Side-chain replacements in a minibinder for ribosomal protein uL22c

The starting design is a helical minibinder of 63 residues that rests its second and third helices against a largely helical patch of the target, large ribosomal subunit protein uL22c.

Target sequence: MGNVIKSQVGAQALGKNVRVSVTKMQRIIDRIRNCSYEEALVLLEFMPYRACYPVSQLVLSAAANASNNLGLNKSDLFVSKAWVDNSKYLRRFRPRAQGRGYPIKKPTCKVTIQLSSKSIEK

Starting design: NRRMEKMEKRFEELLKKAEEKGMFSFANALRKMMIKLMKEFRKGRGEERAERMAAFAEKRLNQ

In silico complex, binder last:
């Protein structure tokens, strides 16, 4: 009866166009994965990375979504999933004068944070 | 050092308050960060980070 005892109910927040390298963002995301909501906020305040601010905003947004939309208690939430995607680079050329150009890379990343509440189990 | 002792007492009060409010996950995380911050403080670094962390914790606990 009931093989799935780890059902996770949660909410996500997505951050587009975060101006941080994927490698640096991954480091931050790895640090907070599987931490409770409260622990994640403490860690993000502790870590001396510029990208911690947008990540903390995403965590707060996902928690508000979980509380407002699903009625979940914020103290029961934890970071169940967190990942970073590469954004596509748009190559810019200046073709009007010469028909040649140098690649202009503006790396951005896309960050998804999911907060979940752990199901009660015995 | 007097400044270090004051900061250490400040963190201890914050930990007590968090436990009184039943915010045990928060208290556990804060204690771990306190240990790291006080280590750097003994080396003469990171006073600003310790101050910011304490202010952050005070803000979260005064709600």
């Amino acid at each position: 009866m009931g093989n799935v005892i780890k059902s996770q109910v949660g909410a996500q927040a997505l951050g587009k166009n975060v101006r941080v390298s994927v490698t640096k963002m991954q480091r931050i995301i790895d640090r907070i994965r599987n931490c409770s909501y409260e622990e994640a906020l403490v860690l993000l305040e502790f870590m001396p990375y510029r990208a911690c601010y947008p990540v903390s905003q995403l965590v707060l947004s996902a928690a508000a979504n979980a509380s407002n939309n699903l009625g979940l208690n914020k103290s029961d939430l934890f970071v169940s999933k967190a990942w970073v995607d590469n954004s596509k680079y748009l190559r810019r050329f200046r073709p009007r004068a010469q028909g040649r150009g140098y690649p202009i890379k503006k790396p951005t990343c896309k960050v998804t944070i999911q907060l979940s509440s752990k199901s009660i189990e015995k | 050092n007097r400044r270090m002792e004051k900061m250490e007492k400040r963190f201890e009060e914050l930990l007590k308050k968090a436990e009184e409010k039943g915010m045990f996950s928060f208290a556990n995380a804060l204690r771990k960060m306190m240990i790291k911050l006080m280590k750097e403080f003994r080396k003469g670094r990171g006073e600003e980070r310790a101050e910011r962390m304490a202010a952050f914790a005070e803000k979260r606990l005064n709600q």

Along binder helix 2, Ser25 hydrogen-bonds to target Ser36, while Phe26 lies against target Glu38 and Val42 and makes a backbone hydrogen bond to that glutamate. Binder Ala29 meets target Glu39 and Val42, and Met33 spans target Val42, Leu43 and Phe46. Binder Lys36 and Leu37 also touch target Phe46, with the lysine near the like charge of target Arg31.

From binder helix 3, Arg49 leans on target Phe46 and hydrogen-bonds to its backbone, Met53 covers target Val42, Glu45 and Phe46, and Phe56 covers target Leu41, Val42 and Glu45. All structures and binding effects here are computed, not measured, and may be mistaken. Each mutant is made from, and compared with, the current lead, which at first is the starting design.

1. Q: What does p.Ser25Phe, near the beginning of helix 2, do to binding? A: It is expected to reduce affinity. The serine's hydrogen bond to target Ser36 is unavailable to a phenyl ring, and the mutant cannot be placed reliably on the target. Losing a polar group at this edge of the site may be the cost. Ser25 stays.

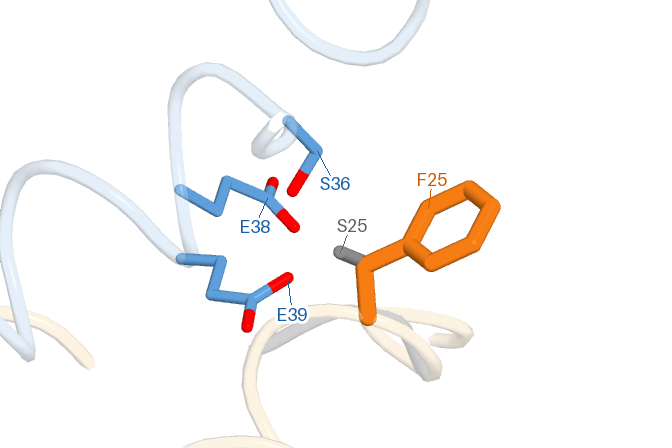
The p.Ser25Phe mutant overlaid on the earlier pose, with the old side chain gray, the new one orange, and target Ser36, Glu38 and Glu39 blue. Only one of the repeated predictions is pictured each time, with dashes for its possible hydrogen bonds; some don't hold up in repeat predictions, and the text doesn't count them.

2. Q: How does p.Arg60Phe, near the end of helix 3, fare? A: Computed binding goes up sharply. The arginine only grazes target Tyr37 and Leu41, whereas phenylalanine settles against both, and binder Met23 gains contact with target Glu38. An aromatic ring probably suits these hydrophobic neighbours better than a flexible, charged chain does. This mutant becomes the current lead.

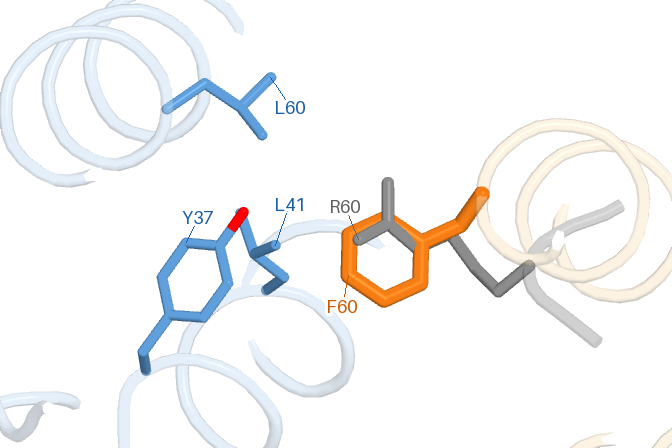
The p.Arg60Phe replacement beside target Tyr37, Leu41 and Leu60.

3. Q: What follows from p.Met53Leu, which exchanges one hydrophobic residue for another in helix 3? A: The modelled interaction gets much weaker. Methionine reaches target Val42, Glu45 and Phe46, but leucine keeps only Glu45, and binder Met33 also loses target Val42. In this setting, the shorter, branched chain seems unable to fill the middle of the interface. The current lead keeps Met53.

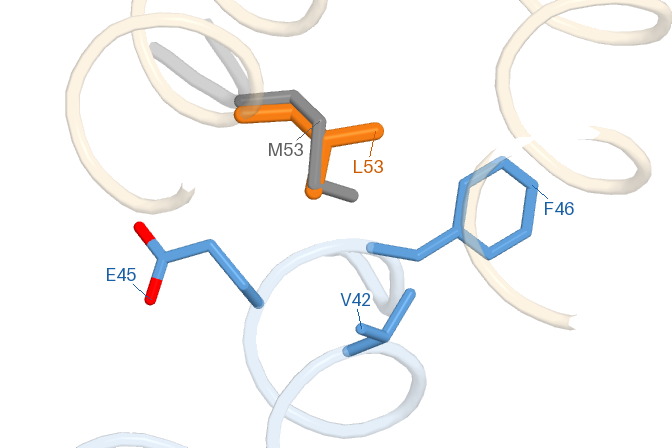
The p.Met53Leu replacement with target Val42, Glu45 and Phe46.

4. Q: And p.Phe26Leu, in helix 2? A: It is predicted to be strongly deleterious. Phenylalanine rests on target Glu38 and Val42, with a backbone hydrogen bond to the former, while the leucine mutant has no dependable bound arrangement. Hydrophobicity alone appears insufficient here, and the broad, flat ring may be what counts. Phe26 is retained.

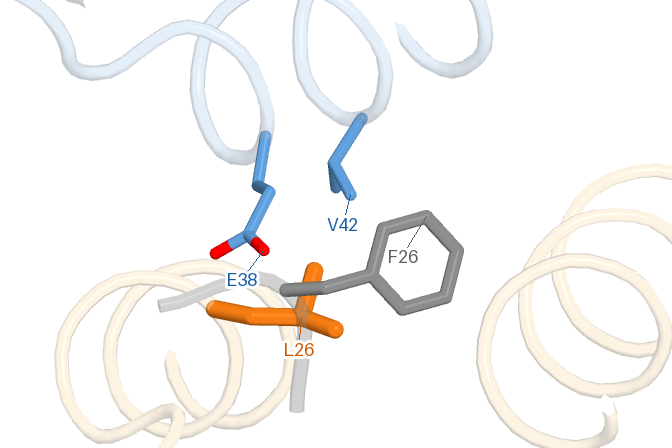
A close view of p.Phe26Leu and target Glu38 and Val42.

5. Q: What happens when both helices change, in p.Phe26Arg/p.Ala29Gln/p.Arg52Ala/p.Phe60Tyr? A: This is a far poorer predicted binder, and it is set aside. Alanine cannot keep the salt bridge from binder Arg52 to target Glu45, and the other replacements alter residues that lie on target Tyr37, Glu38, Glu39, Leu41 and Val42. The mutant's placement is uncertain, and no single replacement can be blamed.

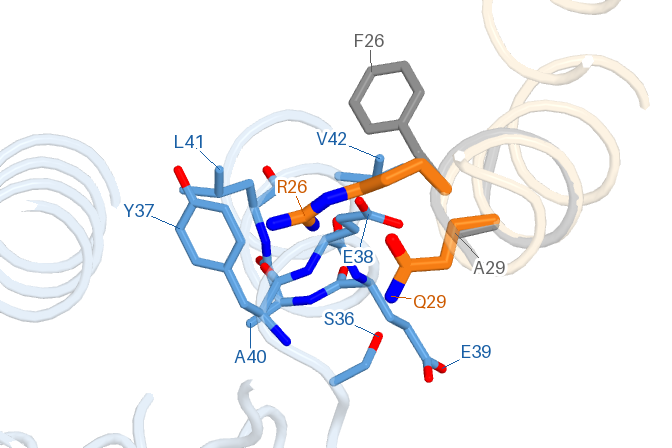
The p.Phe26Arg/p.Ala29Gln replacements overlaid on the earlier pose, with target Ser36 through Val42.

6. Q: What is the effect of p.Met33Leu, midway along helix 2? A: Computed binding goes down steeply. Leucine still touches target Val42 and Phe46 but misses Leu43. Binder Leu37 also loses target Phe46, and binder Met53 loses target Val42, which suggests that the altered shape unsettles the packing around it. The current lead is unchanged.

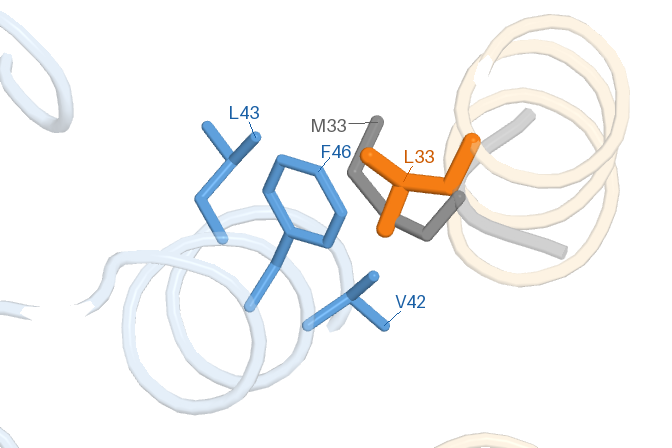
The p.Met33Leu replacement facing target Val42, Leu43 and Phe46.

7. Q: How does p.Ala29Glu/p.Lys36Leu/p.Arg52Tyr/p.Phe56Tyr compare? A: It is expected to reduce affinity greatly, and it is dropped. No trustworthy complex emerges, so the explanation rests on the old contacts. Glutamate would bring bulk and negative charge beside target Glu39, and binder Arg52's salt bridge to target Glu45 is removed. Changed packing on target Phe46, Leu41 and Val42 could also contribute.

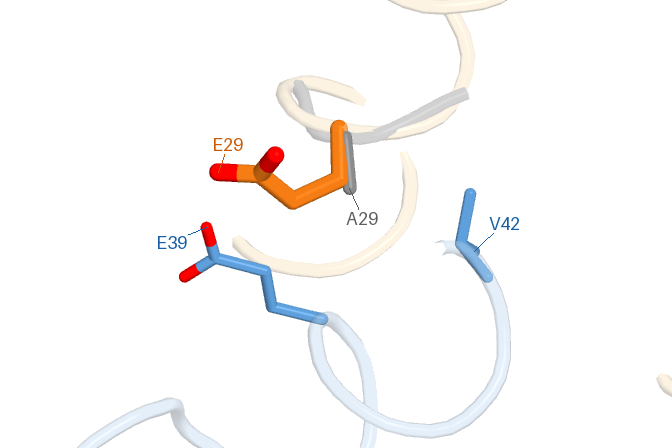
The p.Ala29Glu replacement superimposed on the earlier pose, near target Glu39 and Val42.

8. Q: What about p.Ser25Gly/p.Phe60Arg? A: The modelled interaction becomes far weaker, with no settled binding position. Binder Ser25 only brushes target Ser36 and Glu38 in the current lead, whereas Phe60 sits against target Tyr37 and Leu41. Undoing mutant 2 is a likely cause, although glycine may also loosen helix 2. Neither replacement is kept.

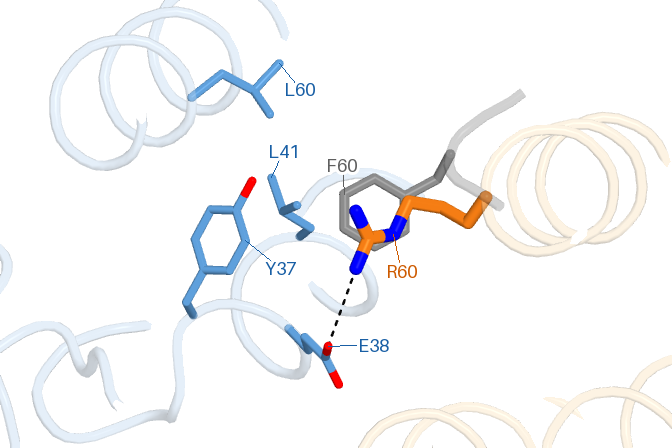
The p.Phe60Arg replacement among target Tyr37, Glu38, Leu41 and Leu60.

9. Q: Where does p.Phe26Ala/p.Met33Tyr/p.Met53Leu/p.Phe60Leu take the design? A: It is a much poorer predicted binder and is not carried forward. Its contacts cannot be assigned with confidence. The rings that cover target Glu38 and Val42, and target Tyr37 and Leu41, are both gone, which could account for the result. The separate effects at binder positions 33 and 53 cannot be read from this combination.

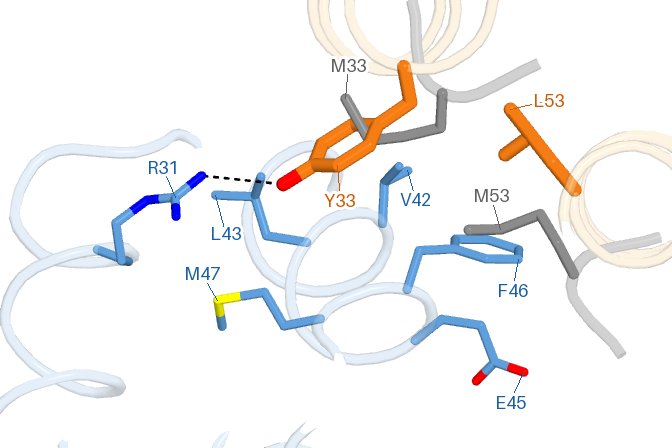
The p.Met33Tyr/p.Met53Leu replacements with target Arg31, Val42, Leu43, Glu45, Phe46 and Met47.

10. Q: What does a larger aromatic ring do, in p.Phe60Trp? A: Computed binding goes down a long way. Phenylalanine fits against target Tyr37 and Leu41, but the tryptophan mutant finds no convincing fit on the target. The site may be selective for size and shape, with the fused rings of tryptophan too bulky for it. Phe60 remains.

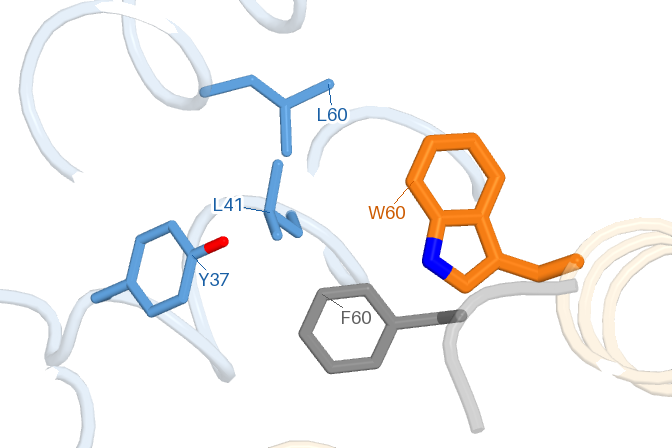
A close view of p.Phe60Trp and target Tyr37, Leu41 and Leu60.

11. Q: What comes of p.Phe26Asn/p.Phe56His? A: The pair is predicted to be highly deleterious. Both binder phenylalanines touch target Val42, with Phe26 extending to target Glu38 and Phe56 to target Leu41 and Glu45. Smaller, more polar side chains would presumably cover this surface less well, though the mutant's bound geometry is unresolved. Both phenylalanines stay.

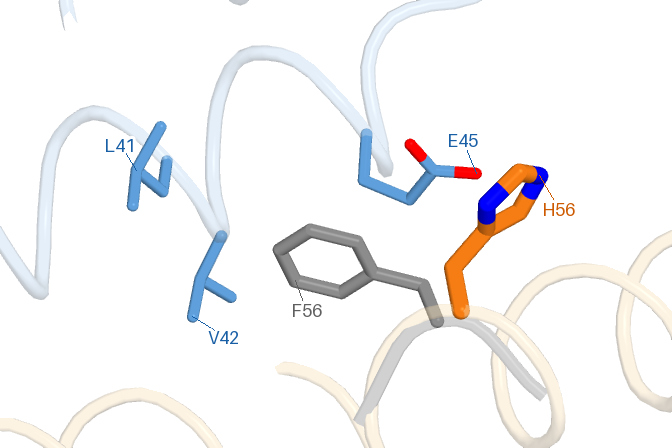
The p.Phe56His replacement overlaid on the earlier pose, beside target Leu41, Val42 and Glu45.

12. Q: How does p.Met23His/p.Met33Tyr, in the loop before helix 2 and the helix itself, fare? A: It is expected to enhance affinity. Histidine keeps the methionine's contact with target Glu38 and adds a hydrogen bond to it. Tyrosine lies on target Leu43 and Phe46 but gives up Val42, while binder Phe60 trades target Tyr37 for Glu38. The new hydrogen bond, aromatic packing on target Phe46, or both may supply the gain. The pair enters the current lead.

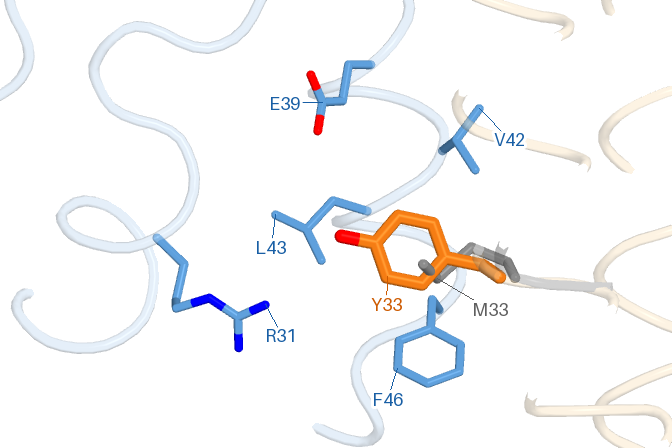
The p.Met33Tyr replacement with target Arg31, Glu39, Val42, Leu43 and Phe46.

13. Q: What is the result of p.Phe24Leu/p.Ala29Leu/p.Phe56Tyr/p.Phe60Leu? A: The modelled interaction gets much weaker, and the binder's position becomes uncertain. Binder Phe24 hardly reaches target Glu38, so the other sites are likelier causes. Leucine may crowd the space that Ala29 occupies against target Glu39 and Val42, and both rings on target Leu41 are altered. The mutant is discarded.

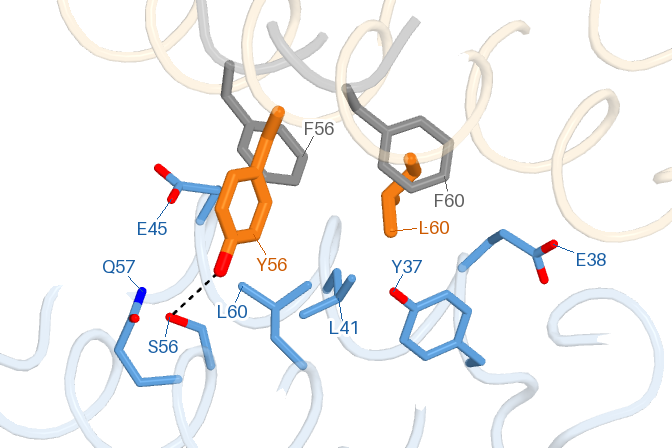
The p.Phe56Tyr/p.Phe60Leu replacements with target residues including Tyr37, Glu38, Leu41 and Glu45.

14. Q: What does p.Met53Leu do now that the binder carries His23 and Tyr33? A: It is predicted to be roughly neutral. Leucine again keeps target Glu45 while losing Val42 and Phe46, and this time binder Phe56 loses target Val42 too. These contacts do not explain why the penalty of mutant 3 disappears, but the comparison shows that a replacement's predicted effect depends on the rest of the binder. The current lead is unchanged.

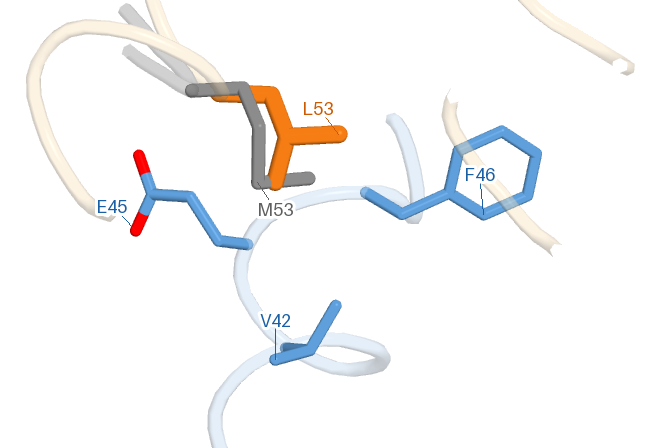
A close view of p.Met53Leu and target Val42, Glu45 and Phe46.

15. Q: And p.His23Asn/p.Lys32Asn, in the loop and helix 2? A: Computed binding goes down markedly. Binder Asn23 touches target Glu38 without the histidine's hydrogen bond, and binder Phe26 loses its backbone hydrogen bond to the same residue. Binder Lys32 forms a salt bridge with target Glu39, whereas Asn32 makes no lasting contact. Short, neutral amides seem to serve this acidic stretch poorly, though their effects cannot be separated. Neither is adopted.

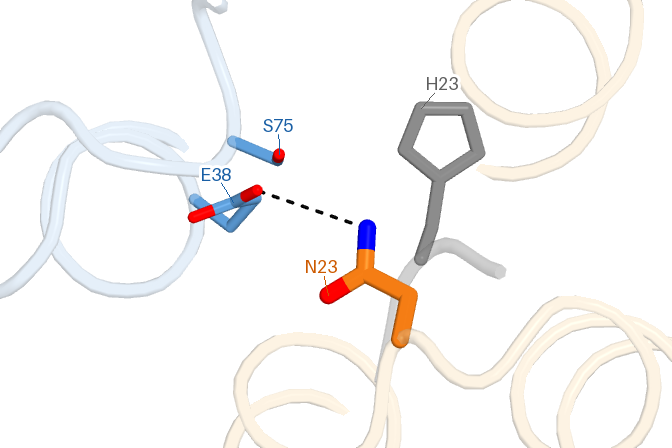
The p.His23Asn replacement near target Glu38 and Ser75.

16. Q: How does p.Phe26Thr, in helix 2, compare? A: It is a far poorer predicted binder, with no reliable docked position. Threonine is probably too small to replace the ring on target Glu38 and Val42, and its branching near the backbone is generally unfavorable in helices. Together with mutant 4, this points to a need for the ring, which stays.

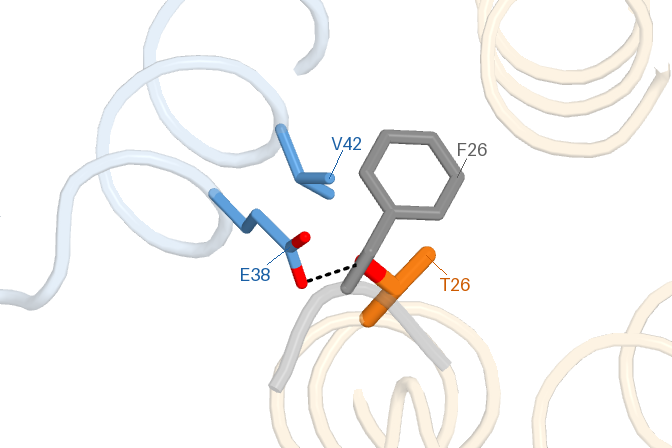
The p.Phe26Thr replacement beside target Glu38 and Val42.

17. Q: What happens with p.Ser25His/p.Ile35Lys/p.Lys36Ile/p.Met53Leu? A: The modelled interaction gets stronger. Histidine rests against target Ser36 and Glu38, which serine only skims. Binder position 35 makes no persistent target contact before or after, Ile36 takes over the lysine's contact with target Phe46, and Leu53 again keeps only target Glu45. The added histidine packing may help, as may removing a positive charge that began near target Arg31, but neither is tested alone. All four replacements join the current lead.

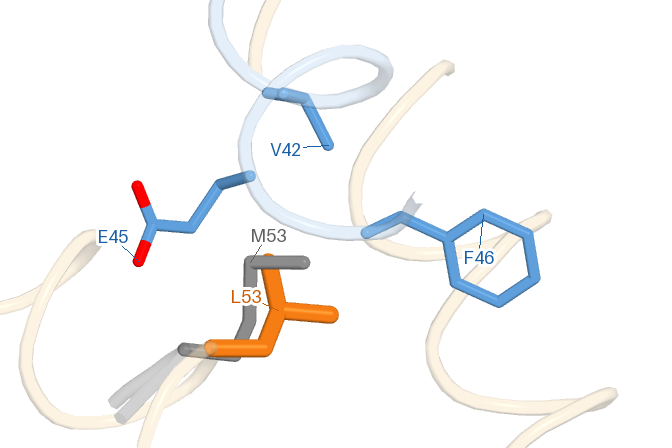
The p.Met53Leu replacement facing target Val42, Glu45 and Phe46.

18. Q: What is the effect of p.Tyr33Glu, in helix 2? A: It is expected to reduce affinity severely. Glutamate touches target Leu43 and Phe46 just as tyrosine does, but the salt bridge from binder Lys32 to target Glu39 disappears. Placing a carboxylate against hydrophobic side chains, on an already acidic helix, is probably costly even when contact is preserved. Tyr33 is kept.

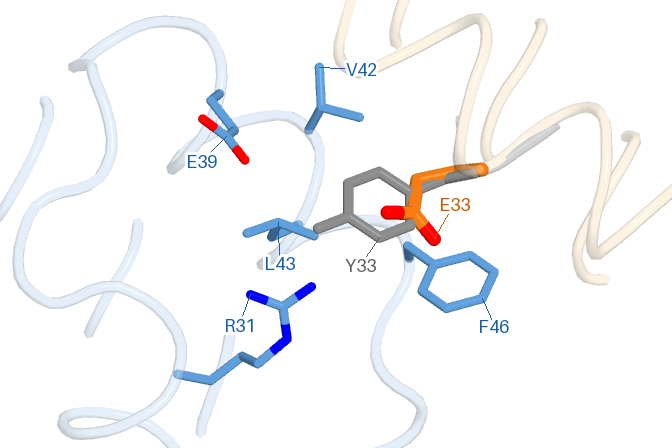
The p.Tyr33Glu replacement among target Arg31, Glu39, Val42, Leu43 and Phe46.

19. Q: What does p.Arg49Asp/p.Leu53Tyr/p.Phe56Met/p.Phe60Val, all in helix 3, bring? A: It is predicted to be strongly deleterious, and no credible complex results. The mutant replaces the arginine that hydrogen-bonds to the backbone of target Phe46, enlarges the residue on target Glu45, and removes both rings from target Leu41. Any of these could contribute, and the current lead stands.

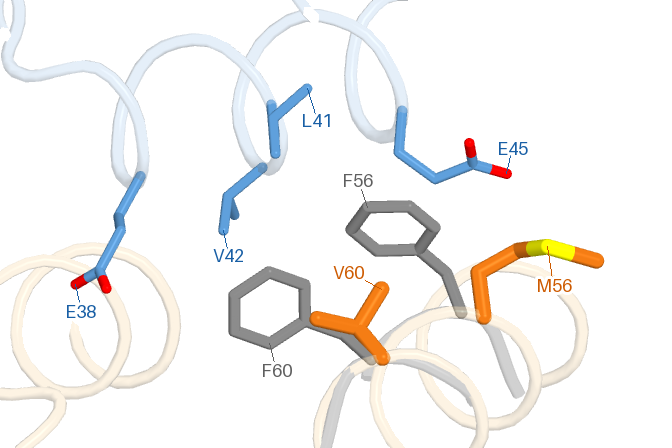
The p.Phe56Met/p.Phe60Val replacements superimposed on the earlier pose, with target Glu38, Leu41, Val42 and Glu45.

The best design overall is mutant 17, which differs from the start by p.Met23His/p.Ser25His/p.Met33Tyr/p.Ile35Lys/p.Lys36Ile/p.Met53Leu/p.Arg60Phe. It is a far better predicted binder than the starting design, and its interface is modelled with confidence.

Final sequence: NRRMEKMEKRFEELLKKAEEKGHFHFANALRKYMKILMKEFRKGRGEERAERLAAFAEKFLNQ

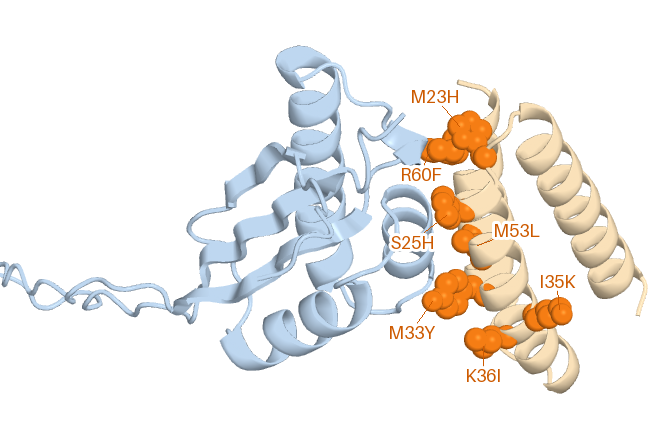
The whole final complex, with the target pale blue, the binder pale orange, and side chains that differ from the start as orange spheres.

For this target, the predictions favor a binder that covers the hydrophobic surface of target Leu41, Val42, Leu43 and Phe46. They favor phenylalanine at binder position 26, on target Glu38 and Val42, and at position 60, on target Leu41. Binder position 33 appears to need a long or aromatic uncharged side chain, such as methionine or tyrosine, that reaches both target Leu43 and Phe46. The binder's small Ala29 and aromatic Phe56 also look worth keeping, though they are only ever replaced in combinations.

Around that core, the predictions favor polar partners: binder His23 and His25 by target Glu38, binder Lys32 by target Glu39, and binder Arg49 at the backbone of target Phe46. The evidence for these, and for binder Ile36, also comes from combined replacements.

In the binder, the predictions argue against leucine or threonine at position 26, arginine or tryptophan at 60, leucine or glutamate at 33, and phenylalanine at 25. Leucine at 53 depends on its setting, being costly alongside Met23 and Met33 but tolerated alongside His23 and Tyr33.